# Varying a nanobody against a Photorhabdus luminescens protein

The target is a protein, or possibly one domain of a protein, from Photorhabdus luminescens subsp. laumondii TTO1. None of these nanobodies has been made or assayed, so all structures and outcomes are predictions.

Target sequence: MKHESIQLAREEVNAIIKLILYIKFECEDPGTLIYSSSPLINSALEKMLNMYGYKDDWDKVFSKFLEADKNFVIKRVEYLEKHENSPLDEGIKQQILSNHAYPYKW

Starting nanobody: EVKLVESGGGLVQPGGSLRLSCAASGFRVGARPMGWYRQTPGKQRDLVADIQLNGYTNYGDSVKGRFTISRDNTKNTVYLQMNSLKPEDTAVYYCAALRWATNKPLYWGQGTQVTVSS

The two are predicted to dock like this:
Amino acid sequence: MKHESIQLAREEVNAIIKLILYIKFECEDPGTLIYSSSPLINSALEKMLNMYGYKDDWDKVFSKFLEADKNFVIKRVEYLEKHENSPLDEGIKQQILSNHAYPYKW
Amino acid sequence: EVKLVESGGGLVQPGGSLRLSCAASGFRVGARPMGWYRQTPGKQRDLVADIQLNGYTNYGDSVKGRFTISRDNTKNTVYLQMNSLKPEDTAVYYCAALRWATNKPLYWGQGTQVTVSS
């Protein structure tokens, strides 16, 4: 993966993190699933969480999967299966669930 | 499963101080915006303070400069330090876990009474 650099204010990084987490865990628009389960967006989120100036270990911060967030992730993927015409392959489904749940551990 | 338990309320004289605690279980307080609300009889719950993922804080106008919200991720606890208390601060204080976009409460604690009286 080729890397590029840009400068972002701390407030801009916070806004992007909040947007991503909103899409993953609160946004009911089913058209956002491709973003909430995106490995590239997760890679960017990981970097921003690590740089962001938090003093805490992010693995510990997201170590407990909030039940409301987990249920939302499950419902979104189940909606995709219904909308697309057939159940997903179980391996692919677990990949999508894991990507969607990040930064929580699936 | 999600549980928020407030403590530290009580009776205090005007000008006094109290520190409220909110112990969380079922999630980590660092993984979600957290807030304190207060309610007087017959009124809606009003935002007192919130703390965001990045540690930024917001305060209601009537408490700004007197109250401080903080978070201890090791203890999984959110605090409200209340200084220079006034009779107008008398209320039931609630801890809440907040939604990302709207900052509206998702989970509530049971509340703790604060009474400021001479």
């Amino acid at each position: 993966m080729k890397h590029e650099s840009i400068q972002l204010a701390r407030e801009e990084v916070n806004a992007i993190i909040k947007l991503i987490l909103y899409i993953k865990f609160e946004c009911e628009d089913p058209g956002t699933l491709i973003y909430s389960s995106s490995p590239l967006i997760n890679s960017a989120l990981e970097k921003m969480l690590n740089m962001y100036g938090y003093k805490d270990d992010w693995d510990k911060v997201f170590s407990k999967f909030l039940e409301a967030d987990k249920n939302f992730v499950i419902k979104r993927v189940e909606y995709l299966e219904k909308h697309e015409n057939s159940p997903l392959d179980e391996g692919i489904k677990q990949q999508i669930l894991s990507n969607h749940a990040y930064p929580y551990k699936w | 499963e999600v549980k928020l338990v407030e403590s530290g309320g009580g009776l205090v004289q005007p000008g006094g101080s109290l520190r409220l605690s909110c112990a969380a279980s079922g999630f980590r307080v660092g993984a979600r915006p957290m807030g304190w609300y207060r309610q007087t009889p017959g009124k809606q719950r009003d935002l007192v303070a919130d703390i965001q993922l990045n540690g930024y804080t917001n305060y209601g106008d009537s408490v700004k400069g007197r109250f401080t919200i903080s978070r201890d991720n090791t203890k999984n606890t959110v605090y409200l330090q209340m200084n220079s208390l006034k009779p107008e601060d008398t209320a039931v204080y609630y801890c809440a876990a907040l939604r990302w976009a709207t900052n509206k409460p998702l989970y509530w604690g049971q509340g703790t009474q604060v009474t400021v009286s001479s």

Residues are numbered sequentially along each chain, without an antibody scheme. The starting design uses all three binding loops on a largely helical surface. In CDR1, Phe27 rests on target Leu66, Arg28 on target Val61 and Lys64, and Ala31 on target Val61 and Phe62. Binder Arg32 forms salt bridges with target Glu26 and Asp69.

In CDR2, Gln52 hydrogen-bonds to target Lys18, while Leu53, Asn54 and Tyr56 meet a patch around target Arg10, Glu11, Asn14 and Tyr54. In CDR3, Arg99, Trp100 and Ala101 cover target Leu21, Tyr22 and Glu26, and Tyr107 lies against target Leu66. Each trial modifies the running best, initially this design, and is compared with it.

## Trial 1: Ala31Gln and Tyr56Gln

Ala31Gln with Tyr56Gln ranks worse. Glutamine puts a longer, polar side chain where alanine meets target Val61 and Phe62, and also replaces the ring lying against target Arg10 and Glu11. Either change could be responsible, and the variant's placement is too uncertain to show new contacts.

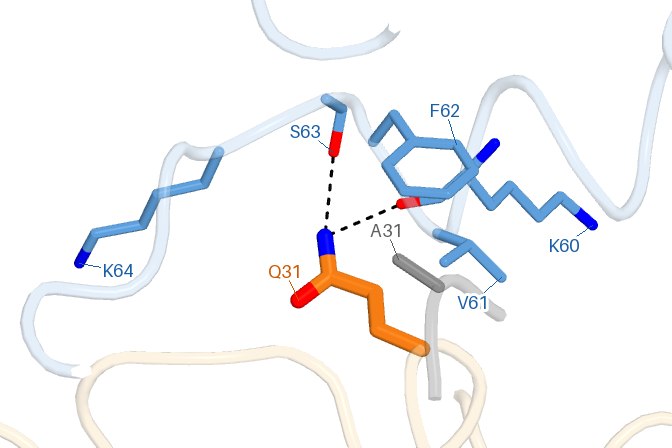
Ala31Gln is shown with the old side chain in gray, the new one in orange, and target residues, including Val61 and Phe62, in blue. In every panel, a dashed line is a polar contact in that particular model; some don't hold up in repeat predictions, and the text doesn't count them.

## Trial 2: Tyr56Trp and Trp100Val

With Tyr56Trp and Trp100Val, the nanobody is predicted to bind worse. The first change removes the hydroxyl available to target Glu11, and the second greatly shortens the side chain covering target Leu21 and Glu26. Valine may lack the reach, but no reliable structure confirms this.

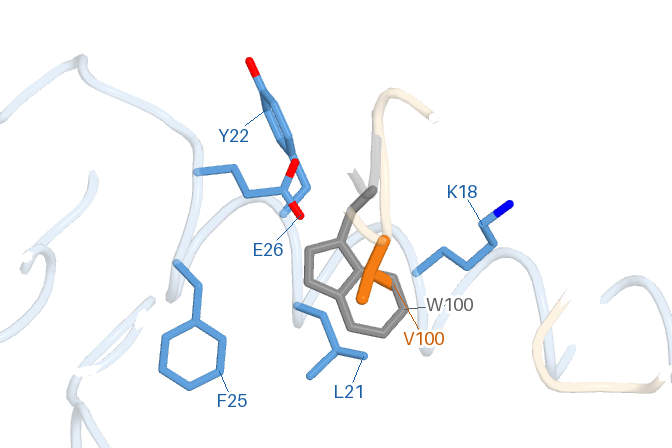
Trp100Val is shown beside target Leu21, Tyr22, Phe25 and Glu26.

## Trial 3: Arg28Lys and Gly55Glu

Together, Arg28Lys and Gly55Glu are predicted to destabilize the complex. Lysine keeps the charge of the arginine lying along target Val61 and Lys64. Binder Gly55 has no lasting target contact, but glycine allows backbone turns that glutamate may resist. With the new geometry unresolved, the cause stays open.

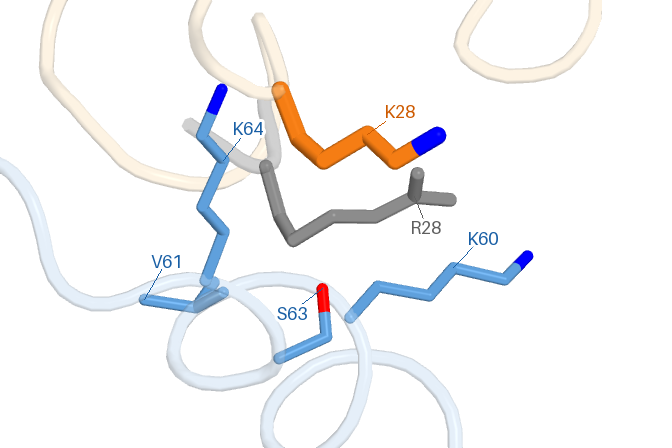
Arg28Lys appears with target Lys60, Val61, Ser63 and Lys64.

## Trial 4: Leu53Asn and Leu106Phe

The variant carrying Leu53Asn and Leu106Phe ranks worse. Binder Leu53 leans on target Tyr54, and asparagine offers less nonpolar surface. Binder Leu106 only grazes target Leu66 and Ala68. The variant has no dependable placement, so the fit of the larger ring is unknown.

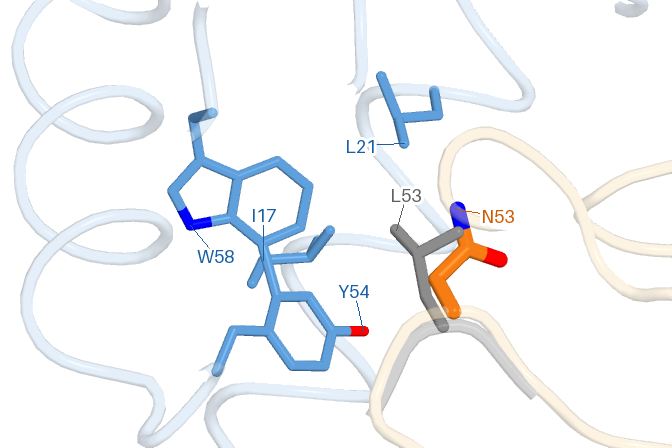
Leu53Asn is overlaid on the earlier design's pose, near target Tyr54 and Trp58.

## Trial 5: Gln52Trp

Gln52Trp alone is predicted to bind worse. It trades the amide that hydrogen-bonds to target Lys18 for a bulky indole, whose contacts cannot be assigned. A single change makes attribution clear, although any such comparison applies only to the sequence in which it is made.

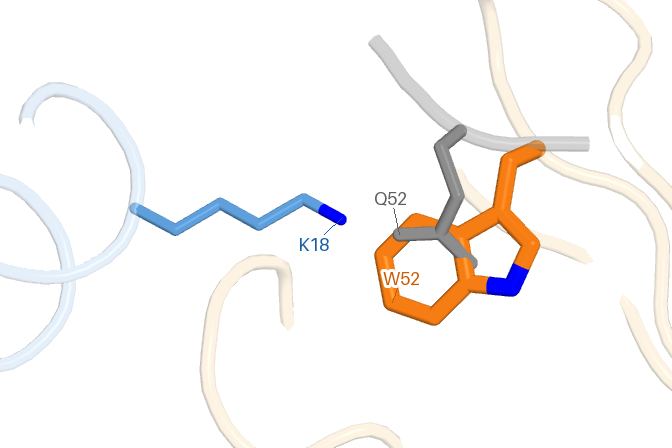
Gln52Trp is drawn next to target Lys18.

## Trial 6: Gly30Tyr and Ala101Arg

Combining Gly30Tyr with Ala101Arg gives a design that ranks far worse. Binder Gly30 just brushes target Val61, and binder Ala101 sits against target Tyr22. Both small residues become large, so crowding is plausible, though there is no trustworthy pose to check.

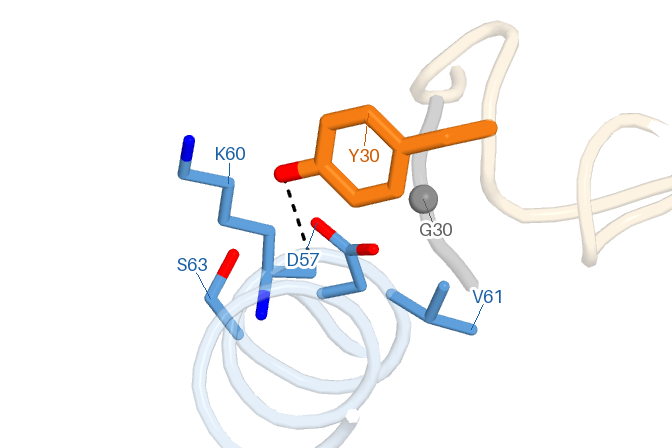
Gly30Tyr is shown among target Asp57, Lys60, Val61 and Ser63.

## Trial 7: Trp100Ile and Ala101Arg

Trp100Ile and Ala101Arg are predicted to destabilize the complex greatly. CDR3 loses the aromatic surface facing target Leu21 and gains a long, charged side chain at the position facing target Tyr22. The new contacts are uncertain. Ala101Arg now figures in two large losses, which casts suspicion on it without isolating it.

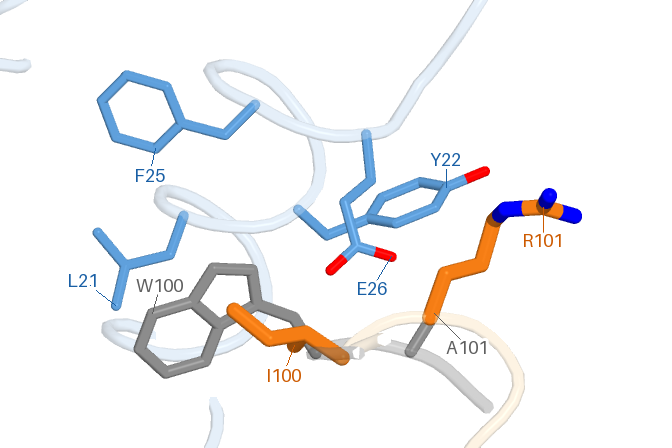
Trp100Ile and Ala101Arg appear with target Leu21, Tyr22, Phe25 and Glu26.

## Trial 8: Arg28Asn

With Arg28Asn, the nanobody is predicted to bind better. Asparagine keeps arginine's packing against target Val61 and Lys64, and adds hydrogen bonds to target Ser63 and the backbone of target Lys60 and Val61.

A short amide can both donate and accept hydrogen bonds, which probably suits this stretch where a helix gives way to a loop. Removing a positive charge near the target's lysines may also help. Arg28Asn is carried forward in the running best.

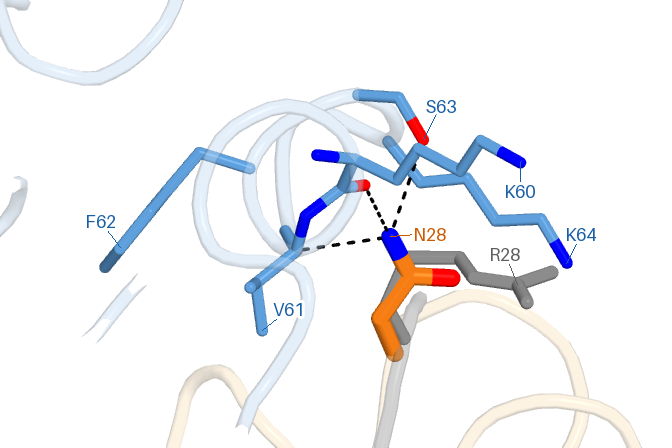
Arg28Asn is shown along the target stretch from Lys60 to Lys64.

## Trial 9: Gly30Val

Gly30Val ranks about the same. Valine turns a glancing touch on target Val61 into real packing, and binder Leu53 and Trp100 gain contacts with target aromatic rings. However, binder Arg32 loses its salt bridge to target Glu26, Gln52 its hydrogen bond to target Lys18, and Leu53 its contact with target Trp58. Gains and losses appear to cancel, and Gly30 stays.

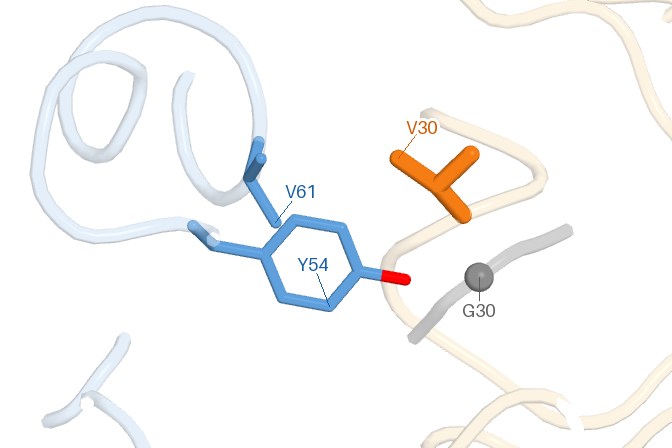
Gly30Val is drawn with target Tyr54 and Val61.

## Trial 10: Arg32Met and Asn54Thr

The pairing of Arg32Met and Asn54Thr ranks worse. Neutral methionine cannot make arginine's salt bridges to target Glu26 and Asp69, a likely cost. Threonine puts a branched side chain where asparagine touches target Asn14. The variant cannot be placed reliably, and the effects cannot be separated.

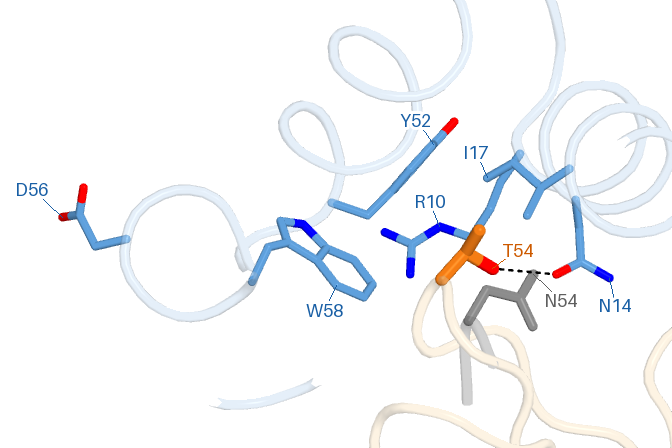
Asn54Thr appears near target Arg10, Asn14, Ile17 and Tyr52.

## Trial 11: Trp100Asp and Ala101Met

Trp100Asp with Ala101Met is predicted to bind far worse. In the running best, Trp100 lies against target Leu21, Tyr22 and Glu26. Aspartate would strip away nonpolar cover and bring a negative charge near that glutamate, while methionine might crowd target Tyr22. Both explanations rest on the old contacts, since the new ones are unresolved.

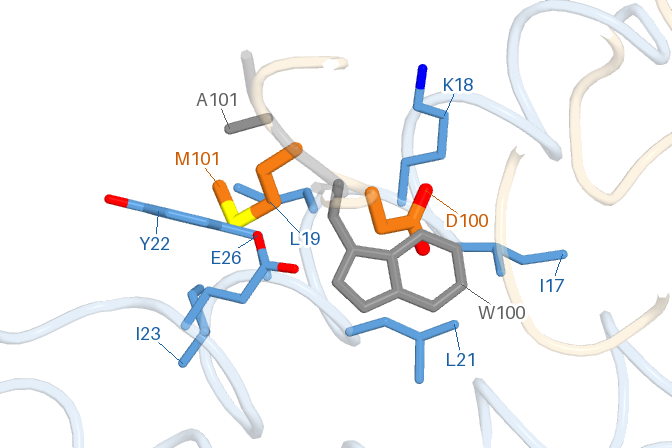
Trp100Asp and Ala101Met are overlaid on the earlier design's pose, beside target Leu21, Tyr22 and Glu26.

## Trial 12: Phe27Arg and Leu53Thr

After Phe27Arg and Leu53Thr, the design ranks far worse. Both changes alter hydrophobic contacts: binder Phe27 rests on target Leu66, and binder Leu53 now on target Trp58. A charged arginine and a smaller, more polar threonine probably match these partners poorly, although no clear binding arrangement emerges.

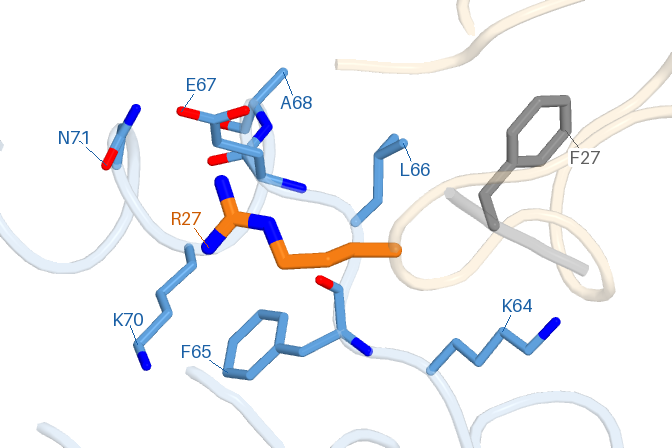
Phe27Arg is superimposed on the earlier design's pose, near target Lys64, Leu66 and Glu67.

## Trial 13: Ala31Val and Tyr56Gly

Ala31Val and Tyr56Gly are predicted to destabilize the complex severely. Valine adds bulk where alanine fits against target Val61 and Phe62, and glycine removes the side chain that hydrogen-bonds to target Glu11. Crowding or a looser CDR2 could explain the loss, but the structure is too uncertain to decide.

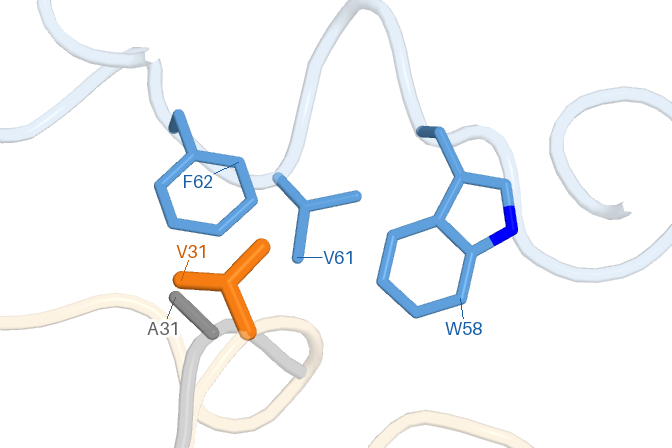
Ala31Val is laid onto the earlier design's pose, with target Trp58, Val61 and Phe62.

## Trial 14: Tyr56Ile and Trp100Phe

Tyr56Ile and Trp100Phe are predicted to stabilize the complex. Phenylalanine keeps tryptophan's contact with target Leu21 and its backbone hydrogen bond to target Glu26, but settles against target Phe25 and Phe62 in place of Tyr22 and Glu26. Isoleucine gives up tyrosine's hold on target Glu11 and finds no steady partner.

Elsewhere, binder Arg32 swaps its salt bridge with target Glu26 for a hydrogen bond to target Tyr104, and binder Asn54 gains one to target Asn14. The smaller ring may fit the hydrophobic patch better, but neither change is tested alone. Both enter the running best.

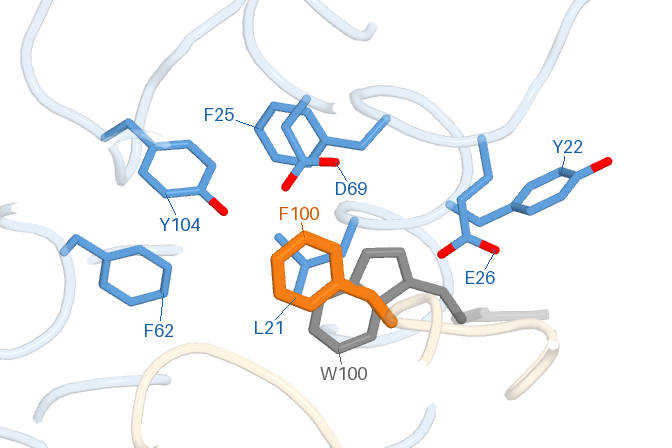
Trp100Phe is shown among target Leu21, Phe25, Glu26 and Phe62.

## Trial 15: Phe27Asn and Tyr107Gln

With Phe27Asn and Tyr107Gln, the design ranks far worse. Both original rings lie against target Leu66, and Tyr107 also hydrogen-bonds to the backbone of target Ala68. Asparagine only skims the surface, glutamine makes no lasting contact, and binder Arg32 loses its packing on that leucine too. Uncovering target Leu66 is a likely cause.

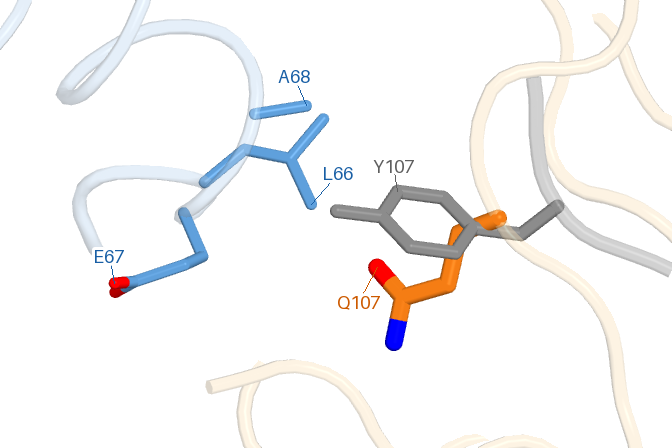
Tyr107Gln appears beside target Leu66, Glu67 and Ala68.

## Trial 16: Arg32Lys and Asn54Gln

The variant with Arg32Lys and Asn54Gln is predicted to bind worse. Lysine retains the contacts with target Leu66 and Asp69 but loses the hydrogen bond to target Tyr104. Glutamine still bonds to target Asn14, while moving from target Tyr54 toward Arg10 and Tyr52. Binder Tyr107 also loses its bond to target Ala68. Both changes conserve charge, so side-chain shape seems to matter.

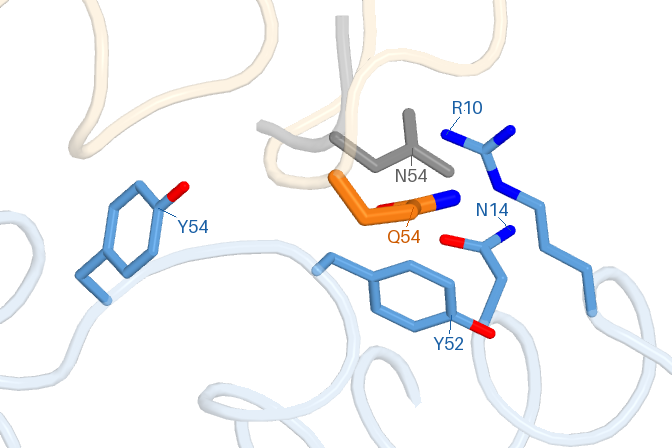
Asn54Gln is drawn with target Arg10, Asn14, Tyr52 and Tyr54.

## Trial 17: Gly30Asp and Tyr107Leu

Gly30Asp plus Tyr107Leu ranks far worse. Aspartate gains a salt bridge to target Lys60, but leucine does not replace tyrosine against target Leu66 and Ala68. The nanobody shifts, and its Asn28 loses the hydrogen bonds to target Lys60, Val61 and Ser63. The new charge pair apparently cannot offset these losses.

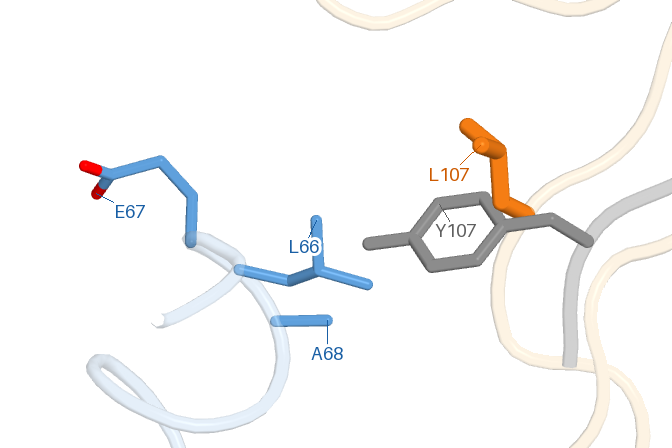
Tyr107Leu is shown near target Leu66, Glu67 and Ala68.

## Trial 18: Gln52Trp and Ile56Asp

Gln52Trp with Ile56Asp is predicted to bind better. Tryptophan exchanges glutamine's hydrogen bond to target Lys18 for packing along target Asn14, Ile17 and Lys18, plus a hydrogen bond to target Tyr54. Where isoleucine has no partner, aspartate forms a salt bridge with target Arg10 and a hydrogen bond to target Asn14. Binder Arg32 regains its bridge to target Glu26 and releases target Tyr104.

Gln52Trp alone ranks worse in trial 5, so its effect seems to depend on context. A short aspartate at binder position 56 may leave room that tyrosine does not, though binder positions 28 and 100 also differ, and aspartate could supply the gain itself. Both changes are kept.

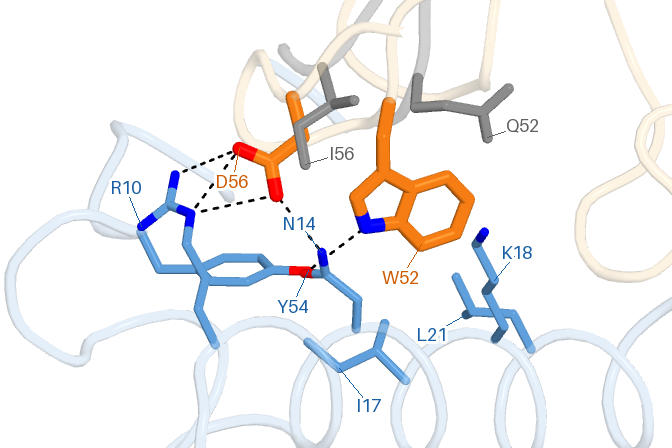
Gln52Trp and Ile56Asp appear with target Arg10, Asn14, Ile17, Lys18 and Tyr54.

## The overall best design

The best design carries Arg28Asn, Gln52Trp, Tyr56Asp (by way of isoleucine) and Trp100Phe. It ranks far better than the start, and its interface is predicted with confidence.

Final sequence: EVKLVESGGGLVQPGGSLRLSCAASGFNVGARPMGWYRQTPGKQRDLVADIWLNGDTNYGDSVKGRFTISRDNTKNTVYLQMNSLKPEDTAVYYCAALRFATNKPLYWGQGTQVTVSS

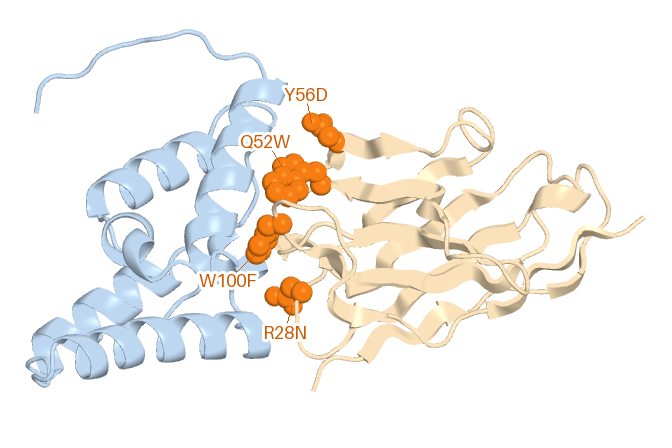
The whole final complex shows the target in pale blue, the binder in pale orange, and side chains that differ from the start as orange spheres.

## What this target wants from a binder

The predictions favor aromatic cover for the target's hydrophobic patches: binder Phe100 against target Leu21 and Phe25, and binder Phe27 and Tyr107 around target Leu66. In CDR1, they favor a short amide at position 28 to hydrogen-bond around target Val61, and arginine at 32 to bridge target Glu26 and Asp69. In CDR2, they favor tryptophan at 52 together with aspartate at 56, spanning the target helix from Arg10 to Lys18, with binder Leu53 on target Trp58 and binder Asn54 bonded to target Asn14.

They disfavor enlarging binder Ala31 or Ala101, removing the ring at 27, 100 or 107, making 53 polar, or replacing Arg32. These cautions all come from paired changes, so each is less certain than the preference for Asn28, which is tested alone.